User: A methionine ends a helix, just before a glycine-led loop, at the site I'm studying on a DUF4224 domain-containing protein.

Target: MLKYPKPIMKKTELQAMGFPEECLMTAYRSRGQDFAHKINPTKPHSTIVFDTEGFERYRQNLIKKESGRL

Starting antibody Fv: VH: EVQLVESGGGLVQPKGSLKLSCAASGFTFSDYFMNWVRQAPGKGLEWVARITNKKLLYATYYADSVKDRFTISRDDSQSMLYLQMNNLKTEDTAMYYCVRLEQLFSAELWVNALDYWGQGTLVTVSA VL: DIQMTQSTSSLSASLGDRVTISCRASQDIENWLNWYQQKPDGTVKVLIYYASNLYSGVPSRFSGSGSGTDYSLTISNLEQEDIATYFCQQIFKQKPTFGGGTKLEIK

Advisor: That is target Met17, followed by Gly18. Numbering runs sequentially along each chain. All structures here are computer models, and every binding effect is predicted from them rather than measured.

User: What happens to binding with heavy-chain Phe33Tyr/Leu56Trp and light-chain Trp32Ile?

Advisor: Phe33 rests on target Met17 and Gly18, Leu56 on Leu2, Gly18 and Phe19, and Trp32 on Ala16. Predicted binding deteriorates sharply. No reliable pose emerges, so the three effects can't be separated.

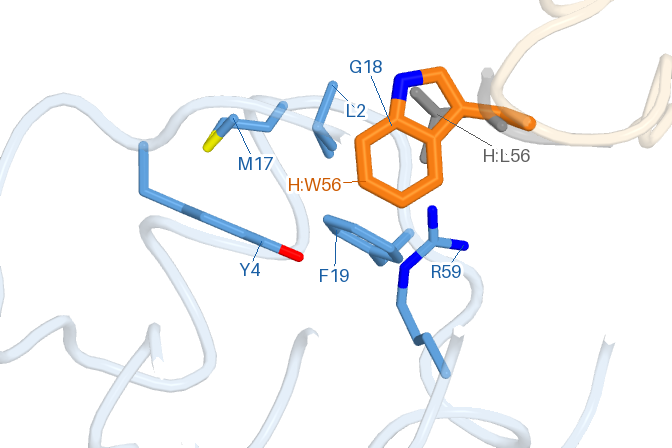
Heavy-chain Leu56Trp is overlaid on the earlier pose near target Leu2, Gly18 and Phe19, with the old side chain gray, the new orange and the target blue. The close-ups each come from a single predicted structure, whose polar contacts are dashed; the discussion ignores those that don't recur across predictions.

User: How does binding shift, if at all, with light-chain Trp32Arg/Phe92His?

Advisor: These rings cover target Ala16 and Thr12, respectively. Predicted binding shifts far downward, with no dependable pose. Polar replacements may suit this helix face poorly.

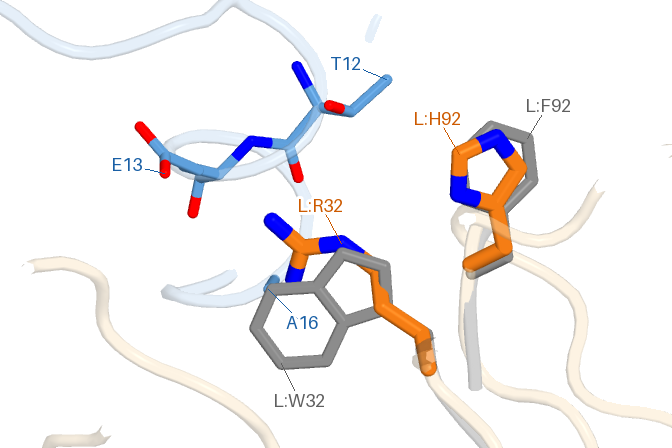
Light-chain Trp32Arg/Phe92His is overlaid on the earlier pose beside target Thr12 and Ala16.

User: Suppose we introduce heavy-chain Lys55Val/Leu56Phe and light-chain Lys93Pro?

Advisor: Lys55 touches target Leu2 and makes a backbone hydrogen bond with Arg59, Leu56 sits as described, and Lys93 has no steady partner. Binding is predicted to improve, making this the working design. Val55 keeps only Leu2, Phe56 adds Met17, and Pro93 meets Thr12 and Gln15. The added packing plausibly outweighs the lost bond and lost contacts with target Pro20.

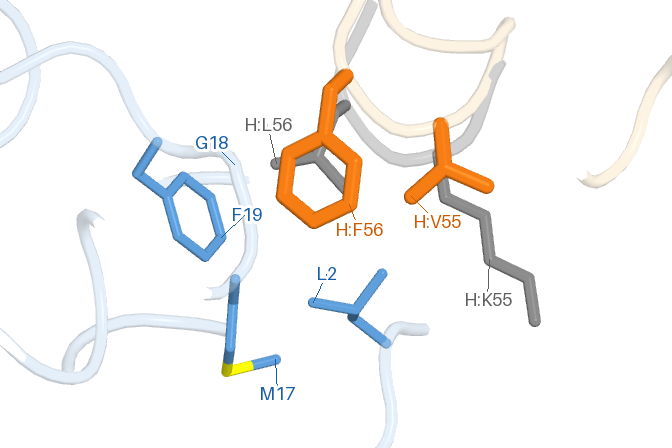
Heavy-chain Lys55Val/Leu56Phe is shown with target Leu2, Met17, Gly18 and Phe19.

User: Estimate whether heavy-chain Phe56Tyr/Phe105Ile/Ser106Thr/Asn112Gly improves, impairs or maintains binding.

Advisor: Phe56 spans target Leu2 and Met17 through Phe19, and Phe105 covers Pro5, Ala16 and Met17. Ser106 grazes Pro5, and Asn112 grazes Ala16. The mutant is predicted to impair binding. The pose moves, Tyr56 loses Met17, and the other three disengage, suggesting that Met17 is left poorly covered.

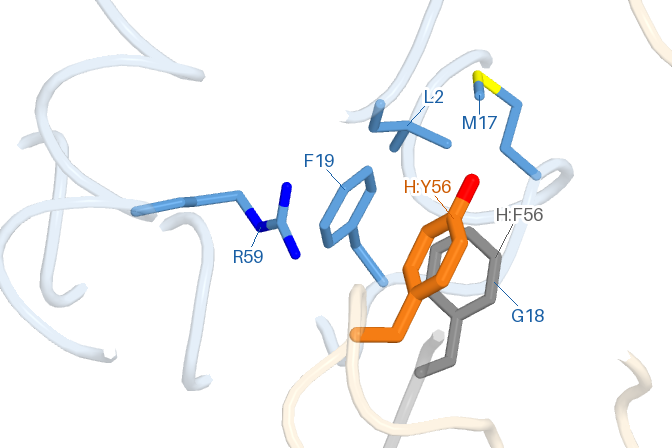
Heavy-chain Phe56Tyr is shown with target Leu2, Met17, Gly18 and Phe19.

User: Should we expect improvement from heavy-chain Asn53Ser/Phe105Leu/Asp115Gly?

Advisor: Only Phe105 holds the target, at Pro5, Ala16 and Met17. Yes, improvement is expected, and this becomes the working design. Leu105 keeps just Met17 and the others remain uninvolved, so contacts don't explain the gain.

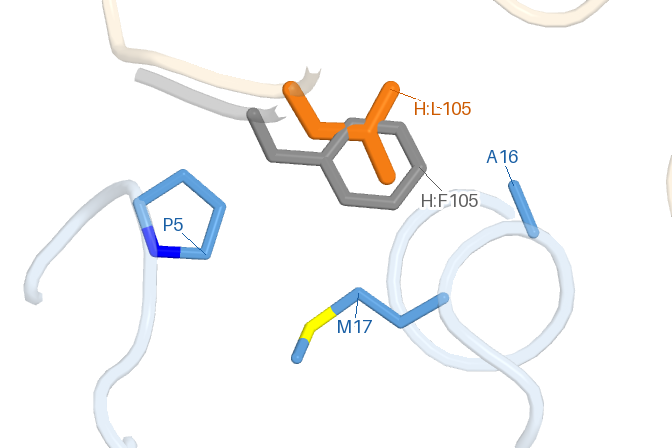
Heavy-chain Phe105Leu is shown with target Pro5, Ala16 and Met17.

User: What happens with light-chain Trp32Leu/Phe92Glu/Pro93Leu?

Advisor: The originals lie against target Ala16, Thr12 and Gln15. Predicted binding deteriorates greatly. Leu32 and Glu92 lose contact, while Leu93 meets Ala16 and Gly18 in a shifted pose. The rings may have held the helix in position.

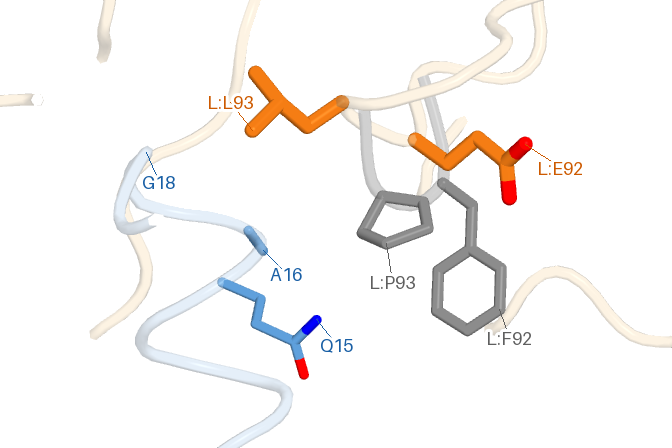
Light-chain Phe92Glu/Pro93Leu is shown near target Gln15, Ala16 and Gly18, with the old binder overlaid on the new pose.

User: How does binding shift with heavy-chain Phe33Tyr/Gln103Arg/Leu105Lys/Ala107Ser?

Advisor: Phe33 and Leu105 both touch target Met17, Gln103 hydrogen-bonds to Ala16's backbone, and Ala107 brushes Pro5 and Lys6. The prediction shifts steeply downward, leaving no trustworthy pose. Two positive charges near a greasy methionine could be responsible.

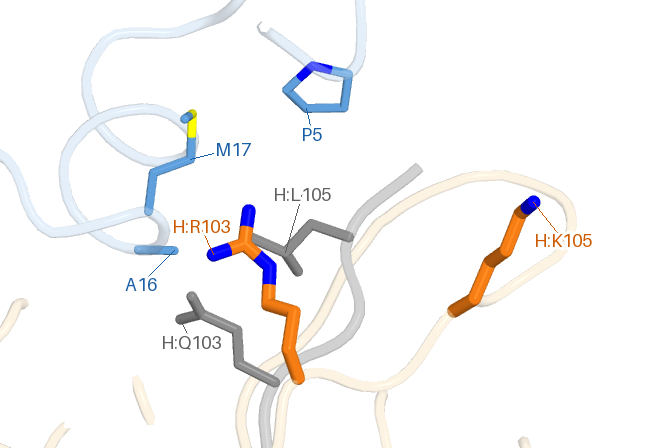
Heavy-chain Gln103Arg/Leu105Lys is overlaid on the earlier pose beside target Ala16 and Met17.

User: Suppose we introduce heavy-chain Phe56Leu/Ser106Ile and light-chain Phe92Ile?

Advisor: Phe56 covers target Leu2 and Met17 through Phe19, Ser106 skims Pro5, and Phe92 touches Thr12. Predicted binding weakens greatly, and the pose is uncertain. Branched side chains may not replace those flat surfaces.

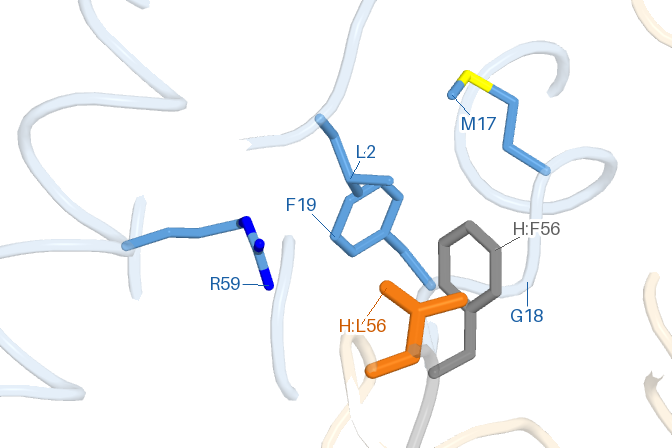
Heavy-chain Phe56Leu is shown with target Leu2, Met17 and Phe19.

User: Estimate the effect of heavy-chain Phe33Pro with light-chain Trp32Phe/Phe92Pro.

Advisor: These aromatics contact target Met17 and Gly18, Ala16, and Thr12, respectively. The mutant is predicted to impair binding severely, with no credible pose. The prolines remove aromatic surface and may distort their loops.

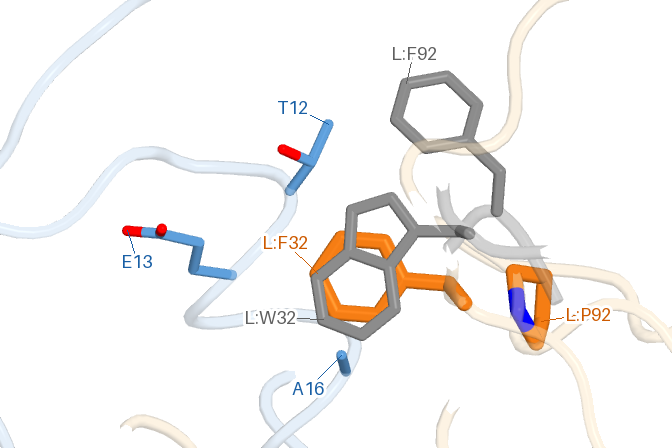
Light-chain Trp32Phe/Phe92Pro is shown with target Thr12 and Ala16.

User: Should heavy-chain Thr52Leu/Leu105Met improve things?

Advisor: Thr52 grazes target Gly18, and Leu105 touches Met17. No, expect a decline. Leu52 packs against Gly18, but Met105 trades Met17 for Pro5, perhaps a poor exchange.

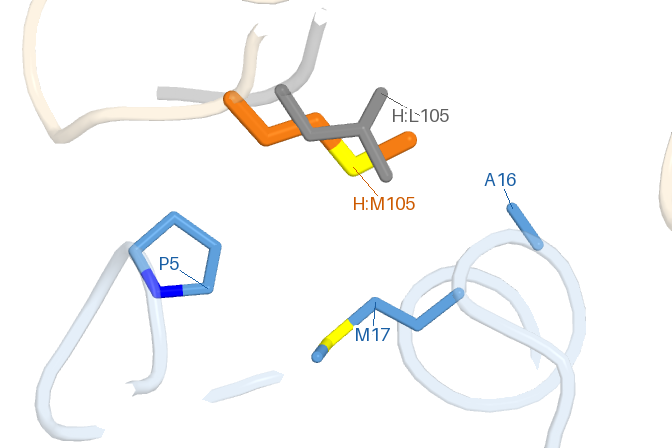
Heavy-chain Leu105Met is shown with target Pro5 and Met17.

User: What happens with heavy-chain Thr52Ile/Ser106Gly/Ala107Val?

Advisor: All make glancing contacts, Thr52 with target Gly18, Ser106 with Pro5, and Ala107 with Pro5 and Lys6. Predicted binding deteriorates sharply, without a reliable pose. Such faint contacts don't explain it, though loop shape might.

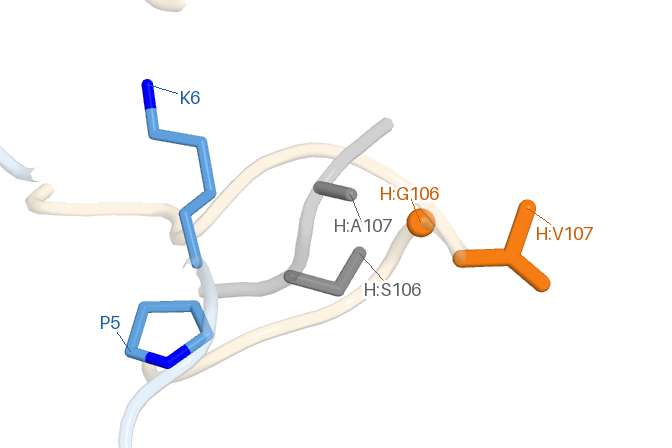
Heavy-chain Ser106Gly/Ala107Val is overlaid on the earlier pose beside target Pro5 and Lys6.

User: How does binding shift with heavy-chain Phe56Leu/Trp110Tyr and light-chain Pro93Leu?

Advisor: Phe56 lies over target Leu2 and Met17 through Phe19, Trp110 over Pro5 and Glu13, and Pro93 over Thr12 and Gln15. Predicted binding shifts far downward, and no pose is convincing. Reduced packing on both chains is a possible cause.

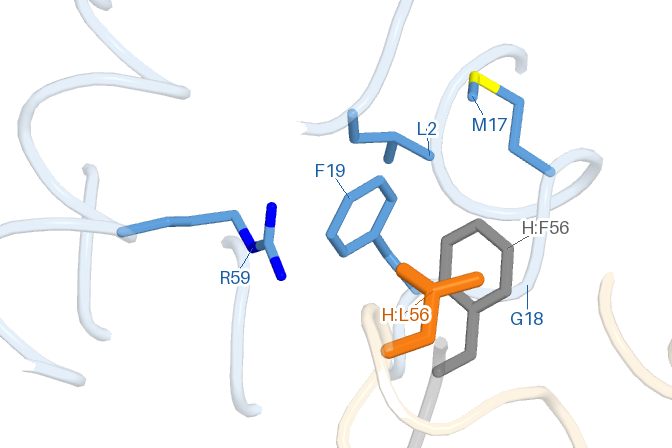
Heavy-chain Phe56Leu is shown with target Leu2, Gly18 and Phe19.

User: Suppose we introduce heavy-chain Thr52Ser/Leu105Phe and light-chain Phe92Leu?

Advisor: The originals meet target Gly18 (lightly), Met17 and Thr12, respectively. Binding is predicted to weaken. Phe105 adds Pro5, but Ser52 disengages and Leu92 hardly reaches Thr12. Light-chain Gln94 also loses contacts, so a looser light-chain grip may contribute.

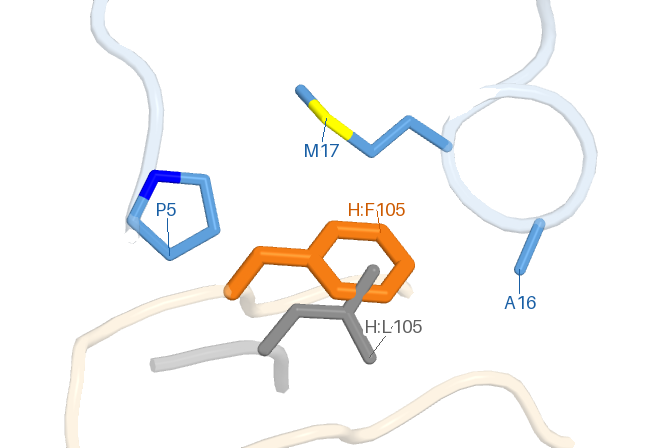
Heavy-chain Leu105Phe is shown with target Pro5 and Met17.

User: Estimate the effect of heavy-chain Phe33Pro/Ser106Arg.

Advisor: Phe33 covers target Met17 and Gly18, while Ser106 brushes Pro5. The mutant is predicted to impair binding severely. Neither replacement makes steady contact, and heavy-chain Leu105 also loses Met17. Uncovering that methionine is probably costly.

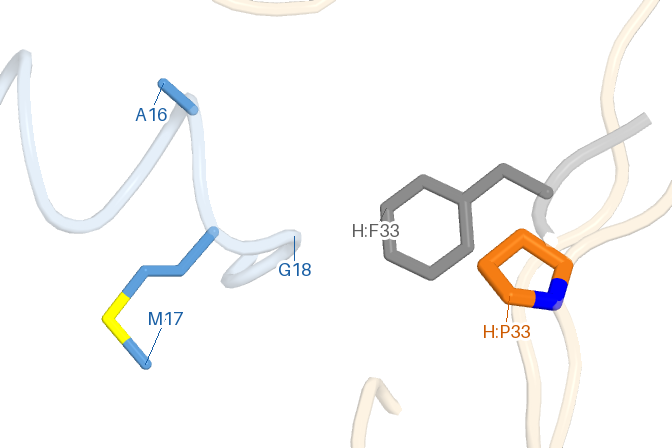
Heavy-chain Phe33Pro is shown with target Met17 and Gly18.

User: Should light-chain Pro93Lys/Gln94Asn improve binding?

Advisor: Pro93 touches target Thr12 and Gln15, while Gln94 packs against Gln15 and hydrogen-bonds to the Gln15 and Phe19 backbones. No, expect a decline. Lys93 only skims Gln15, and Asn94 keeps just the Phe19 bond, perhaps being too short to bridge both.

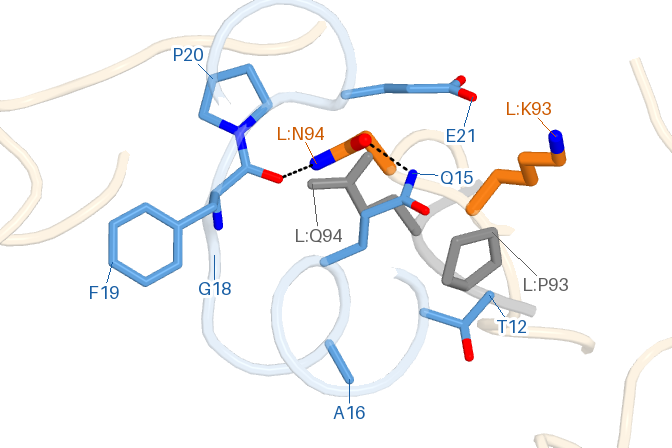
Light-chain Pro93Lys/Gln94Asn is shown with target Thr12, Gln15 and Phe19.

User: What happens with heavy-chain Thr52Asn and light-chain Pro96Thr?

Advisor: Thr52 grazes target Gly18, and Pro96 has no steady partner. Predicted binding improves, giving a new working design. Thr96 stays uninvolved, but Asn52 hydrogen-bonds to Gly18's backbone, and heavy-chain Leu57 and Ala59 gain target Pro20. Glycine leaves its backbone accessible, and an amide may reach it better than serine or threonine.

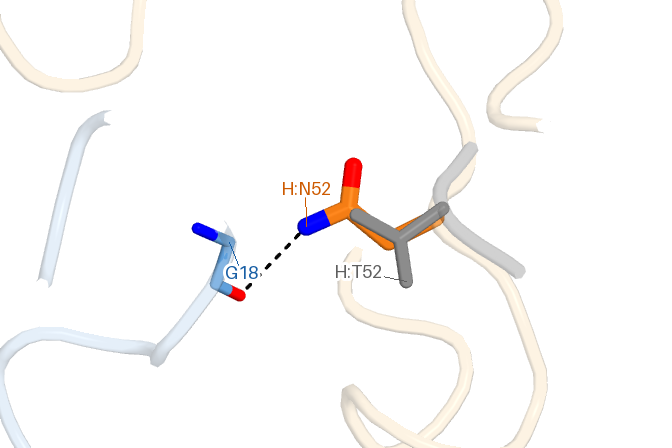
Heavy-chain Thr52Asn is shown with target Gly18.

User: How does binding shift with heavy-chain Phe56Leu/Trp110His and light-chain Pro93Lys?

Advisor: Phe56 covers target Leu2 and Met17 through Phe19, Trp110 now touches Pro5 and Lys6, and Pro93 meets Thr12 and Gln15. Predicted binding shifts far downward. His110 hydrogen-bonds to Glu13 and Lys93 forms a salt bridge with Glu21, but Leu56 loses Leu2 and Met17. The polar gains apparently can't repay the lost packing.

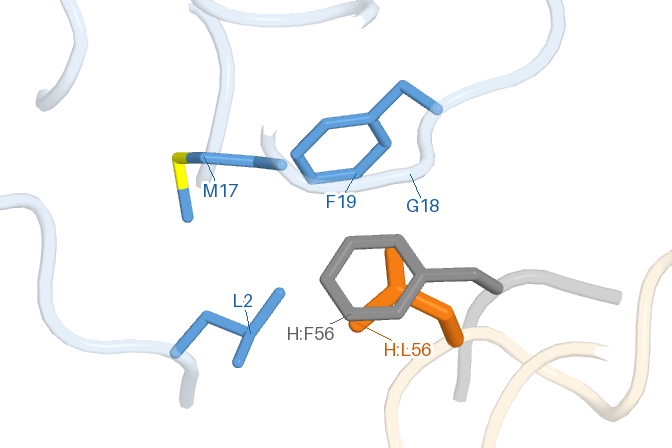
Heavy-chain Phe56Leu is shown with target Leu2, Met17, Gly18 and Phe19.

User: Suppose we introduce heavy-chain Phe56Tyr/Leu101Thr/Trp110His and light-chain Glu30Asp?

Advisor: Phe56 and Trp110 sit as just described, and Leu101 has no steady partner. Glu30 forms a salt bridge with target Lys10 and a hydrogen bond with Thr12. Binding is predicted to improve, so this becomes the working design. Tyr56 keeps all of Phe56's partners, His110 packs against Pro5 and Met17, and Thr101 and Asp30 make no steady contact. Extra cover on Met17 may help, though no substitution is isolated.

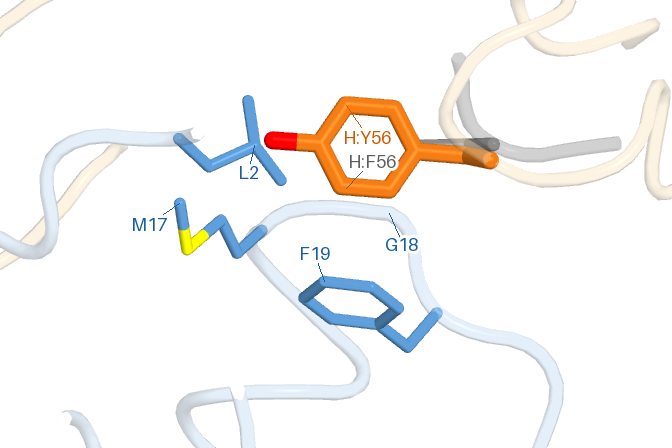
Heavy-chain Phe56Tyr is shown with target Leu2, Met17, Gly18 and Phe19.

User: Which design is best overall, and what does this target want?

Advisor: That last mutant is best, with a confidently modelled interface and far better predicted binding than the start.

Final design: VH: EVQLVESGGGLVQPKGSLKLSCAASGFTFSDYFMNWVRQAPGKGLEWVARINSKVYLYATYYADSVKDRFTISRDDSQSMLYLQMNNLKTEDTAMYYCVRTEQLLSAELHVNALGYWGQGTLVTVSA VL: DIQMTQSTSSLSASLGDRVTISCRASQDIDNWLNWYQQKPDGTVKVLIYYASNLYSGVPSRFSGSGSGTDYSLTISNLEQEDIATYFCQQIFPQKTTFGGGTKLEIK

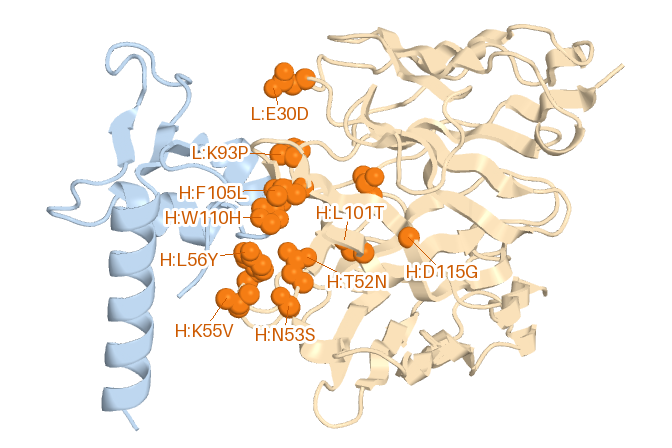
The final complex shows the target pale blue, the binder pale orange and the side chains that differ from the start as orange spheres.

Substitutions always came in groups, so preferences at single positions are inferences. The predictions favor rings around target Met17 and Gly18: heavy-chain Phe33, phenylalanine or tyrosine at 56, and His110 in the final combination. Along the target helix, they favor light-chain Trp32 on Ala16, Phe92 on Thr12 and Pro93 on Gln15.

They also favor neutral amides that bond to the target backbone: heavy-chain Asn52 to Gly18, Gln103 to Met17 and Asn112 to Ala16, and light-chain Gln94 to Phe19. Small nonpolar residues suit the edges, with heavy-chain Val55 on target Leu2, and Leu57 and Ala59 on Pro20.

The predictions discourage replacing heavy-chain Phe33 or light-chain Trp32, Phe92 or Pro93, returning heavy-chain 56 to leucine, and putting charges near target Met17. Salt bridges appear dispensable, so they are a poor reason to give up packing.